# Designing a Minibinder for Acinetobacter McjB

The target is the microcin J25-processing protein McjB C-terminal domain-containing protein from Acinetobacter.

Target sequence: MIGLEKLNKDVAYFMDAFFKVAKDGFNFDLLNDFPIACCKFSSMLLARFLIEKQRYDATDLLIVMGQCKKDHLQLHLWLEFQGTICDITAGQFEDAPKNVIISNQSSWHSRFHIVEKTFPIISFDEYWGNFDEPVLEQDYQLIVSHIGRYSTIPILGDKNKKKNDFC

Starting binder: MRERVKELFKRVKERAKELSEKAGDLRVTIHPKSKPDDERAEEAFERILEILKSPDPREAIREIKRLANKVGFLEPIVI

Backbone model:
């Protein structure tokens, strides 16, 4: 059972790996300006990480699309886990209380009408940068290449996994 | 994808960034979500470049969203 404390740790683990990517090192150029204008794609990357590497149940995760109540042109997307908001790009907004918001009660998010919740798409084979490369898939693999062994728990023999397996 | 289409897409990205700077609270980026044939891509990007000349950033964003919905292979992201 995954609680708020584990969700916070796993998101932090993802973000640590994300920021280990060198300056301008992302193949999807949008990600090089994180957190600006990459709310959808960064949420998709996070969702895939949580499902594939941290063994979250995919049916517990939703990509949420919000439309700003005061400006209907402004859309913002974030991840939701079992009703808990997991917004890793809130920091692009000047008035956000934090750069990353993980909360089951976020008053800041009440500024949005929820217009859609969809299960995350985690196959990235069709996302192309410059129309000739699967840049989102490439960047996911780049991020996970910076992941250390997060889930090493002594009870499960995780020290042997560190010797034999490194994410 | 041919060099012409790649050059147009580079220009679209540059102009969208300039428009975002003028729009203040809004930022628009334009991204492929599937691979079109070269003729469809060229036509769409030339139309977007014309839209991006608008003195009204918010109307330009609306027109880009309409165009992206019509053509199906682009995803504008507006923050």
């Amino acid at each position: 059972m995954i609680g708020l404390e584990k969700l916070n740790k796993d998101v932090a683990y993802f973000m640590d790996a994300f920021f280990k990517v060198a300056k301008d090192g992302f193949n999807f150029d949008l990600l090089n300006d994180f957190p600006i204008a990459c709310c959808k794609f960064s949420s998709m990357l996070l969702a895939r990480f949580l499902i594939e590497k941290q063994r979250y149940d995919a049916t517990d995760l939703l990509i949420v699309m919000g439309q700003c109540k005061k400006d209907h042109l402004q859309l913002h997307l974030w991840l939701e886990f079992q009703g808990t908001i997991c917004d890793i790009t809130a920091g692009q907004f000047e008035d956000a209380p934090k750069n990353v918001i993980i909360s089951n009660q976020s008053s800041w998010h009440s500024r949005f009408h929820i217009v859609e919740k969809t299960f995350p798409i985690i196959s990235f084979d069709e996302y192309w940068g410059n129309f000739d490369e699967p840049v989102l898939e490439q960047d996911y693999q780049l991020i996970v290449s910076h992941i250390g062994r997060y889930s090493t728990i002594p009870i499960l023999g995780d020290k042997n996994k560190k010797k034999n397996d490194f994410c | 994808m041919r060099e012409r289409v790649k050059e147009l897409f580079k220009r679209v990205k540059e102009r969208a960034k300039e428009l975002s700077e003028k729009a203040g609270d809004l930022r628009v980026t334009i991204h492929p979500k599937s691979k079109p044939d070269d003729e469809r891509a060229e036509e769409a990007f030339e139309r977007i470049l014309e839209i991006l000349k608008s003195p009204d950033p918010r109307e330009a964003i609306r027109e880009i969203k309409r165009l992206a919905n019509k053509v199906g292979f682009l995803e504008p992201i507006v923050i």

All structures and outcomes here come from computer prediction, and nothing has been measured in the lab.

## The binder's strands and flanking helices

The first mutant is His31Phe+Ile79Val. In the binder's first strand, His31 rests against target Phe28, Leu30 and Phe41; in its second, Ile79 meets target Ala37 and Gln92. Predicted affinity is essentially unchanged, so the starting binder remains the working design. Phe31 keeps the same partners, suggesting that histidine's polarity is dispensable, while Val79 loses Gln92.

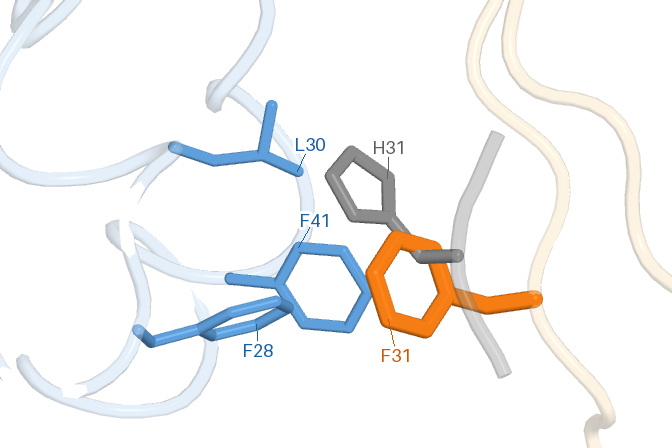
His31Phe beside target Phe28, Leu30 and Phe41, with the old side chain gray, the new one orange and target residues blue. These views use one predicted model apiece and draw its polar contacts as dashes; a bond that most other predictions lack is treated as absent in the text.

Lys6Glu+Phe45Met+Ile77Met alters a first-helix salt bridge to target Asp132, a second-helix contact with target Phe131 and a second-strand contact with target Phe41. The mutant scores level with the working design and is not kept. Met45 still reaches Phe131, Met77 only grazes the target, and Glu6 puts a negative charge near Asp132. The salt bridge appears nonessential here.

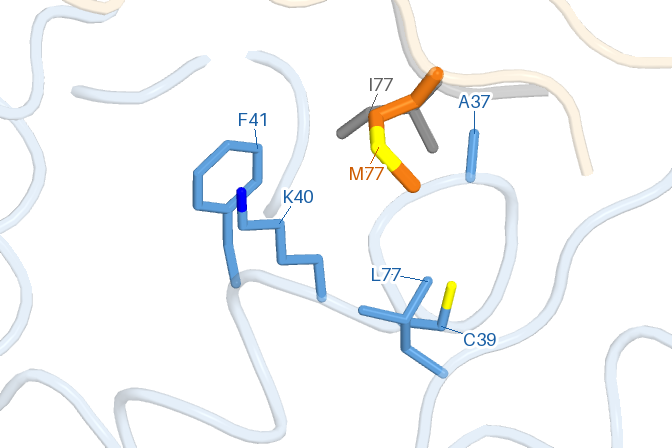
Ile77Met with target Ala37, Cys39, Lys40, Phe41 and Leu77.

Next is Phe45Leu+Arg58Gln. Phe45 lies against target Phe131, while Arg58, in the third helix, pairs with target Asp71 and touches Leu73. This mutant comes out behind in the prediction. Both nonpolar contacts survive, but neutral glutamine cannot form the salt bridge. That loss is a plausible cause, although Leu45 may contribute.

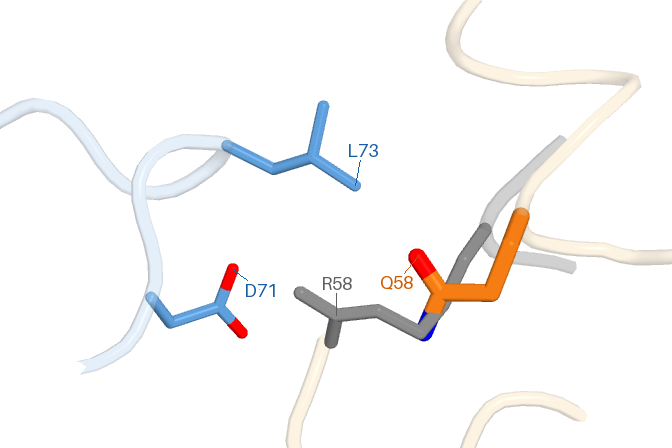
Arg58Gln with target Asp71 and Leu73.

Met1Arg+Ile79Phe changes both termini: Met1 has no lasting target contact, and Ile79 touches target Ala37 and Gln92. No change in affinity is expected, and the working design stands. Arg1 is also unengaged. Phe79 contacts target Ala37 and Cys39 and makes a backbone hydrogen bond to Gln74, but binder Ile77 loses target Phe41, perhaps cancelling any benefit.

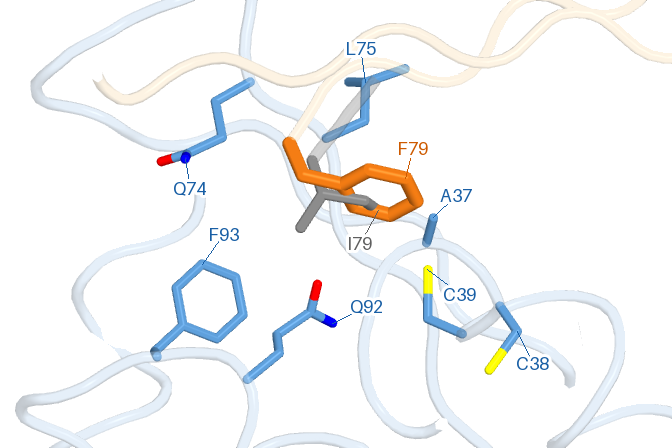
Ile79Phe with target Ala37, Cys39, Gln74 and Gln92.

In Pro32Val+Ser34Gly+Ile79Ala, first-strand Pro32 sits against target Phe131, loop residue Ser34 brushes target Glu126 and Phe131, and Ile79 meets target Ala37 and Gln92. Predicted affinity increases, making this the working design. Val32 retains Phe131, Ala79 makes only light contacts, and Gly34 forms a main-chain hydrogen bond with Glu126. A more flexible loop may allow that bond, but the three effects cannot be separated.

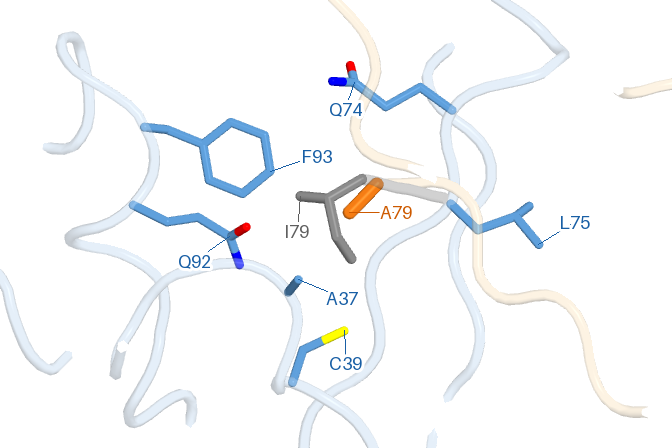
Ile79Ala with target Ala37, Gln74, Leu75 and Gln92.

## The first helix, first strand and adjoining loop

Lys6Gln+Lys13Asn replaces two first-helix lysines, one salt-bridged to target Asp132, the other lightly touching target Asp29 and Asn130. The pair is expected to reduce affinity. Gln6 hydrogen-bonds to Asp132, while Asn13 loses contact. Positive charge probably suits this acidic surface; since the mutant containing Glu6 held level, Lys13 may matter more.

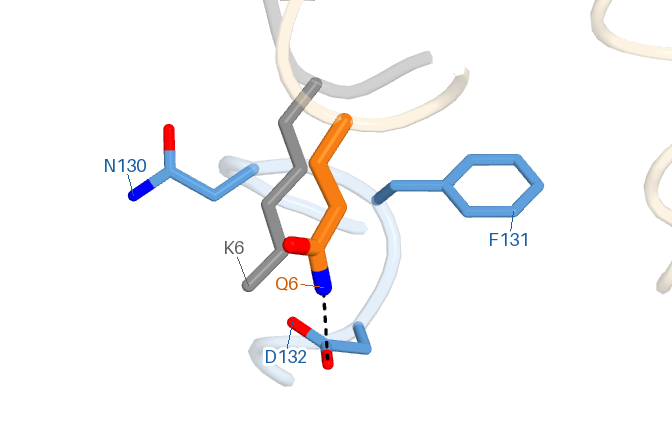
Lys6Gln with target Asn130, Phe131 and Asp132.

Val32Trp+Gly34Lys enlarges the residues that contact target Phe131 and Glu126, respectively. It scores below the working design. Trp32 spreads across target Trp128, Asn130 and Phe131, but Lys34 loses the main-chain bond. The extra bulk may prevent the two backbones from approaching closely.

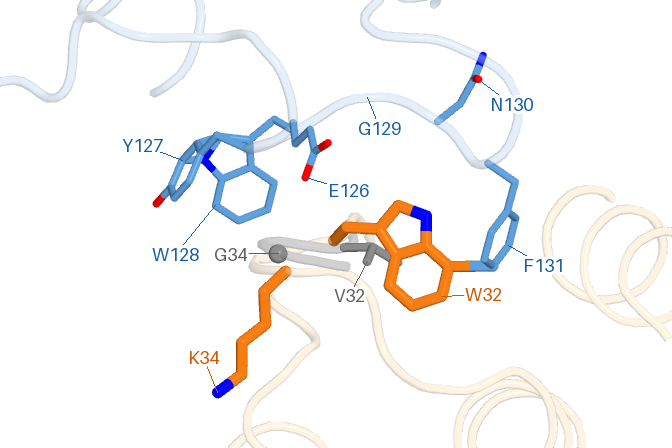
Val32Trp+Gly34Lys with target residues Glu126 through Phe131.

With Val5Lys+Arg27Tyr, the substitutions fall on first-helix Val5, against target Phe131, and first-strand Arg27, against target Ile36. The prediction hardly moves, and neither is adopted. Lys5 keeps Phe131, and Tyr27 touches both Ile36 and Ala37. Each site seems to accept different sources of hydrocarbon surface, including the stem of a charged side chain.

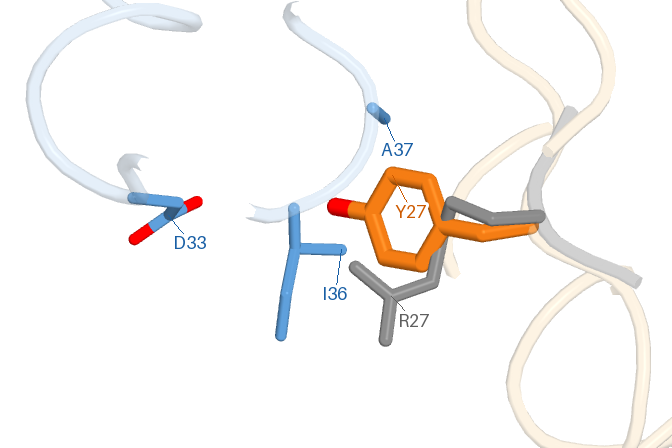
Arg27Tyr with target Asp33, Ile36 and Ala37.

## The third helix and the two strands

Consider Lys65Phe+Glu75Ile+Ala79Ser. Third-helix Lys65 skims target Leu73 and Leu75, second-strand Glu75 forms a salt bridge with target Lys40, and Ala79 lightly touches target Gln74, Leu75 and Gln92. The mutant comes out far behind in the prediction. Its placement on the target is too uncertain to read contacts. Removing the charge opposite Lys40 is one possible cause.

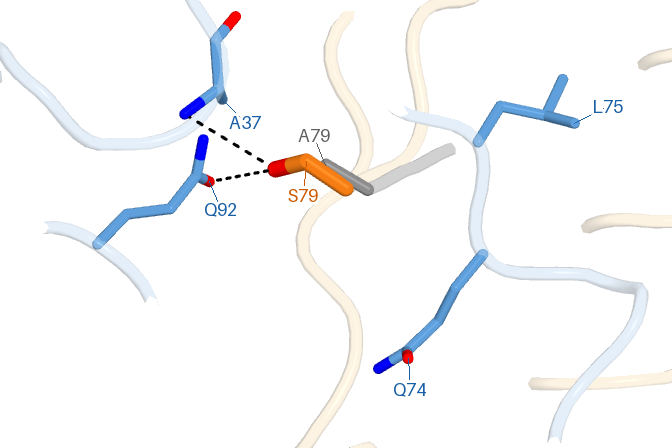
Ala79Ser with target Ala37, Gln74, Leu75 and Gln92.

Arg58Tyr+Ile77Gly replaces the arginine contacting target Asp71 and Leu73 and the isoleucine contacting target Lys40 and Phe41. Predicted affinity decreases sharply, and again no reliable binding arrangement emerges. Tyrosine lacks the charge to pair with Asp71, while glycine removes nonpolar surface and tends to destabilize strands. Either could be responsible.

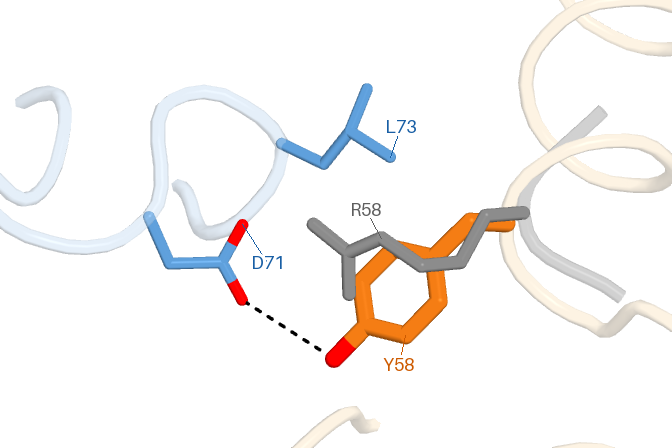
Arg58Tyr with target Asp71 and Leu73.

Asp25Asn+Ile77Phe combines a loop position that grazes target Gln74 with the strand position facing target Lys40 and Phe41. It scores above the working design and replaces it. Asn25 makes a backbone hydrogen bond to Gln74, and Phe77 settles against target Cys39, Leu75 and Leu77. The ring likely fills this hydrophobic patch better than isoleucine, though Asn25 may share the credit.

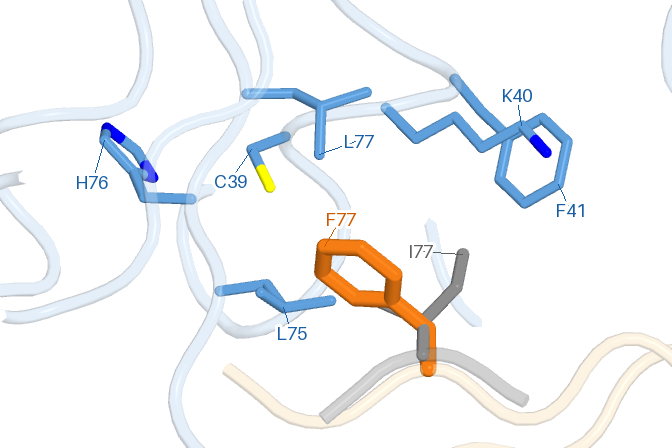
Ile77Phe with target Cys39, Lys40, Phe41, Leu75 and Leu77.

In His31Val+Arg62Leu, His31 starts against target Phe28, Leu30 and Phe41, and third-helix Arg62 against target Leu73. The combination is expected to enhance affinity and is carried forward. Val31 trades Leu30 for target Tyr127, which also gains a hydrogen bond from binder Glu75; Leu62 only brushes Leu73. Compact, strand-favoring valine may fit among these rings better than histidine or phenylalanine, although its effect is not isolated.

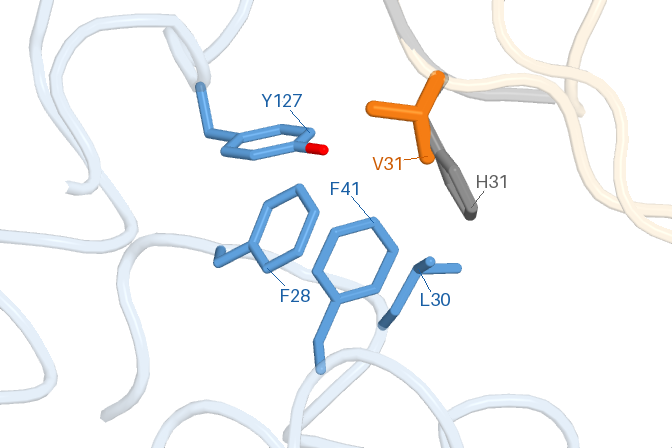
His31Val with target Phe28, Leu30, Phe41 and Tyr127.

## The loops and strand contacts

Val32Pro+Gly34Ser restores two starting residues where valine touches target Phe131 and glycine bonds to the main chain of target Glu126. Predicted affinity decreases. Both contacts persist, so glycine is not strictly required for the bond, but binder Val31 loses target Tyr127. Rigid proline or the added serine side chain may shift the strand.

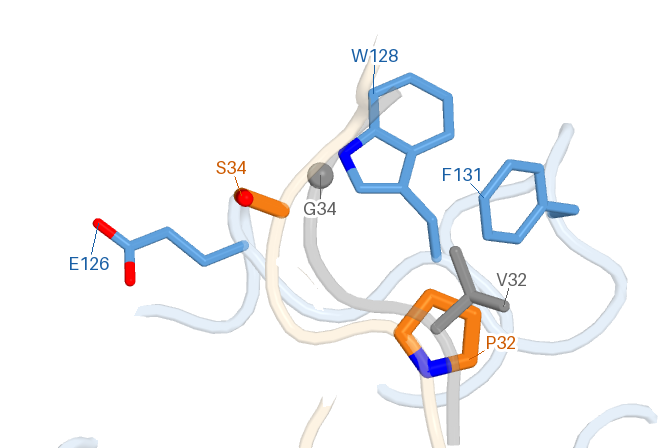
Val32Pro+Gly34Ser with target Glu126, Trp128 and Phe131.

Gly34Ser+Phe77Ile again alters the partner of target Glu126, now together with the ring against target Cys39, Leu75 and Leu77. This mutant scores far below the working design. Neither new residue holds a stable contact. Because the previous mutant also contains Ser34 and falls less, losing Phe77 is probably a major factor.

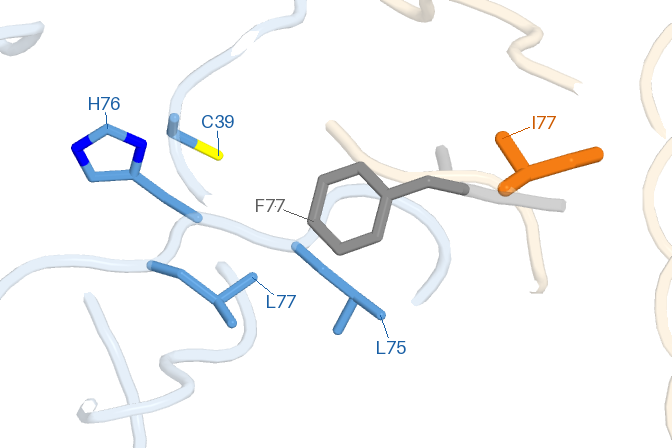
Phe77Ile with target Cys39, Leu75, His76 and Leu77.

Leu26Ala+Ala79Asn shortens a loop residue lying against target Leu73 and Gln74 and enlarges the terminal alanine, which skims target Ala37, Gln74, Leu75 and Gln92. It comes out behind in the prediction. Asn79 hydrogen-bonds to Gln92 and touches target Leu75 and Phe93, but Ala26 loses Gln74 and binder Phe77 loses Leu75. The new polar bond apparently fails to repay the lost packing.

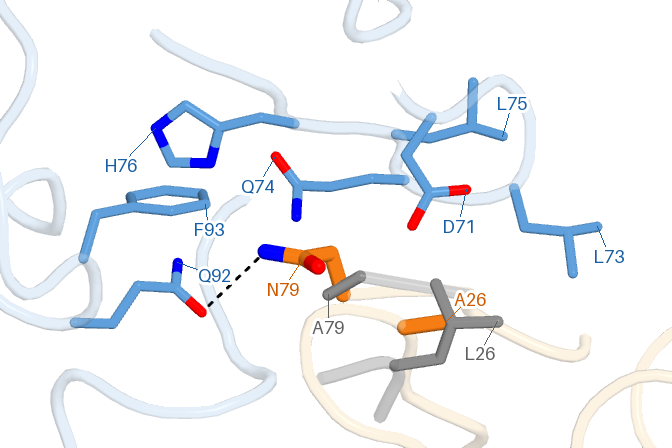
Leu26Ala+Ala79Asn with target Leu73, Gln74, Leu75, Gln92 and Phe93.

Val5Phe+Thr29Ile adds hydrophobic bulk at Val5, against target Phe131, and first-strand Thr29, against target Leu30. A large reduction in affinity is expected. Both contacts remain, and Ile29 also reaches target Ala37, so the contacts do not explain the drop.

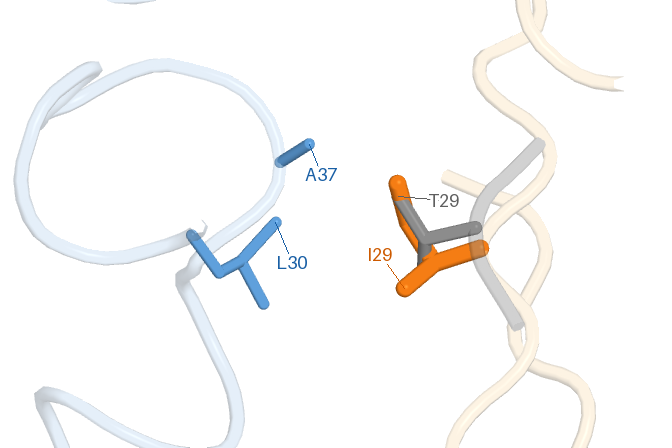
Thr29Ile with target Leu30 and Ala37.

In Phe45Leu+Phe77Gln+Val78Ile, Phe45 touches target Phe131, Phe77 covers target Cys39, Leu75 and Leu77, and Val78 shares a main-chain hydrogen bond with Leu75. The mutant scores below the working design. Leu45 and Ile78 preserve their contacts, but polar Gln77 leaves the patch for target Phe41. That is a likely cause, although Leu45 also appears in an earlier mutant that fell behind.

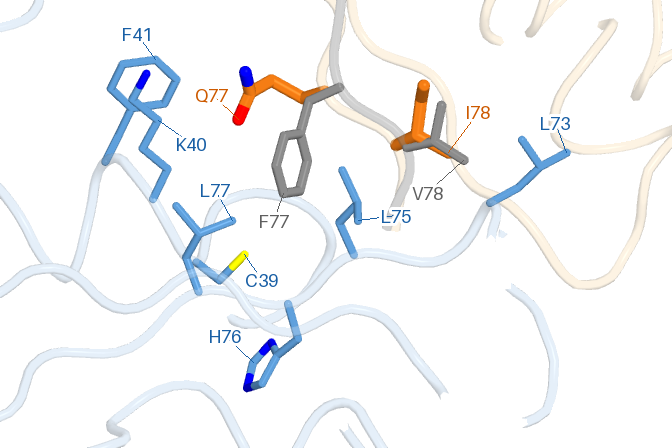
Phe77Gln+Val78Ile with target Cys39, Phe41, Leu75 and Leu77.

## The whole interface

The best design overall carries Asp25Asn+His31Val+Pro32Val+Ser34Gly+Arg62Leu+Ile77Phe+Ile79Ala. It comes out far ahead of the starting binder in the prediction, with a confidently modelled interface.

Final binder: MRERVKELFKRVKERAKELSEKAGNLRVTIVVKGKPDDERAEEAFERILEILKSPDPREAILEIKRLANKVGFLEPFVA

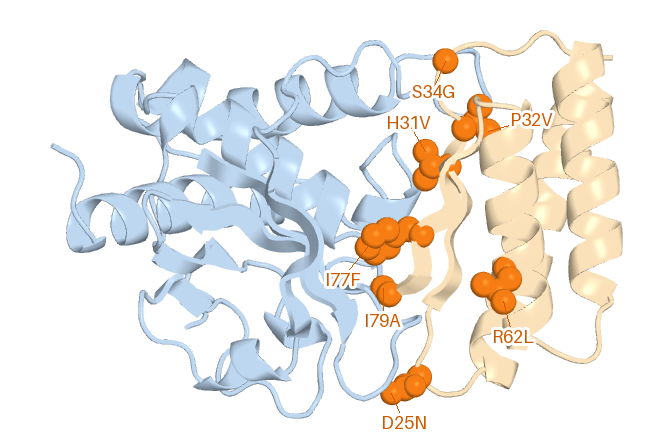
The final complex, with the target pale blue, the binder pale orange and side chains that differ from the start as orange spheres.

The predictions favor an aromatic ring at binder position 77, against target Cys39, Leu75 and Leu77, and compact valine at 31, among target Phe28, Phe41 and Tyr127. Binder Val5, Val32 and Phe45 supply nonpolar surface around target Phe131, and Leu26 covers target Leu73. Backbone hydrogen bonds link binder Asn25, Gly34 and Val78 to target Gln74, Glu126 and Leu75, respectively, with glycine preferred at 34. Alanine suffices at 79.

The favored design also keeps complementary charges: binder Lys13, Arg58 and Glu75 face target Asp29, Asp71 and Lys40, while Lys6, opposite target Asp132, seems more negotiable. The predictions argue against removing the first three charges, placing a smaller or polar residue at 77, or adding bulk at 32 and 34 or at 5 and 29. Because every mutant combines substitutions, these preferences for individual positions remain inferences.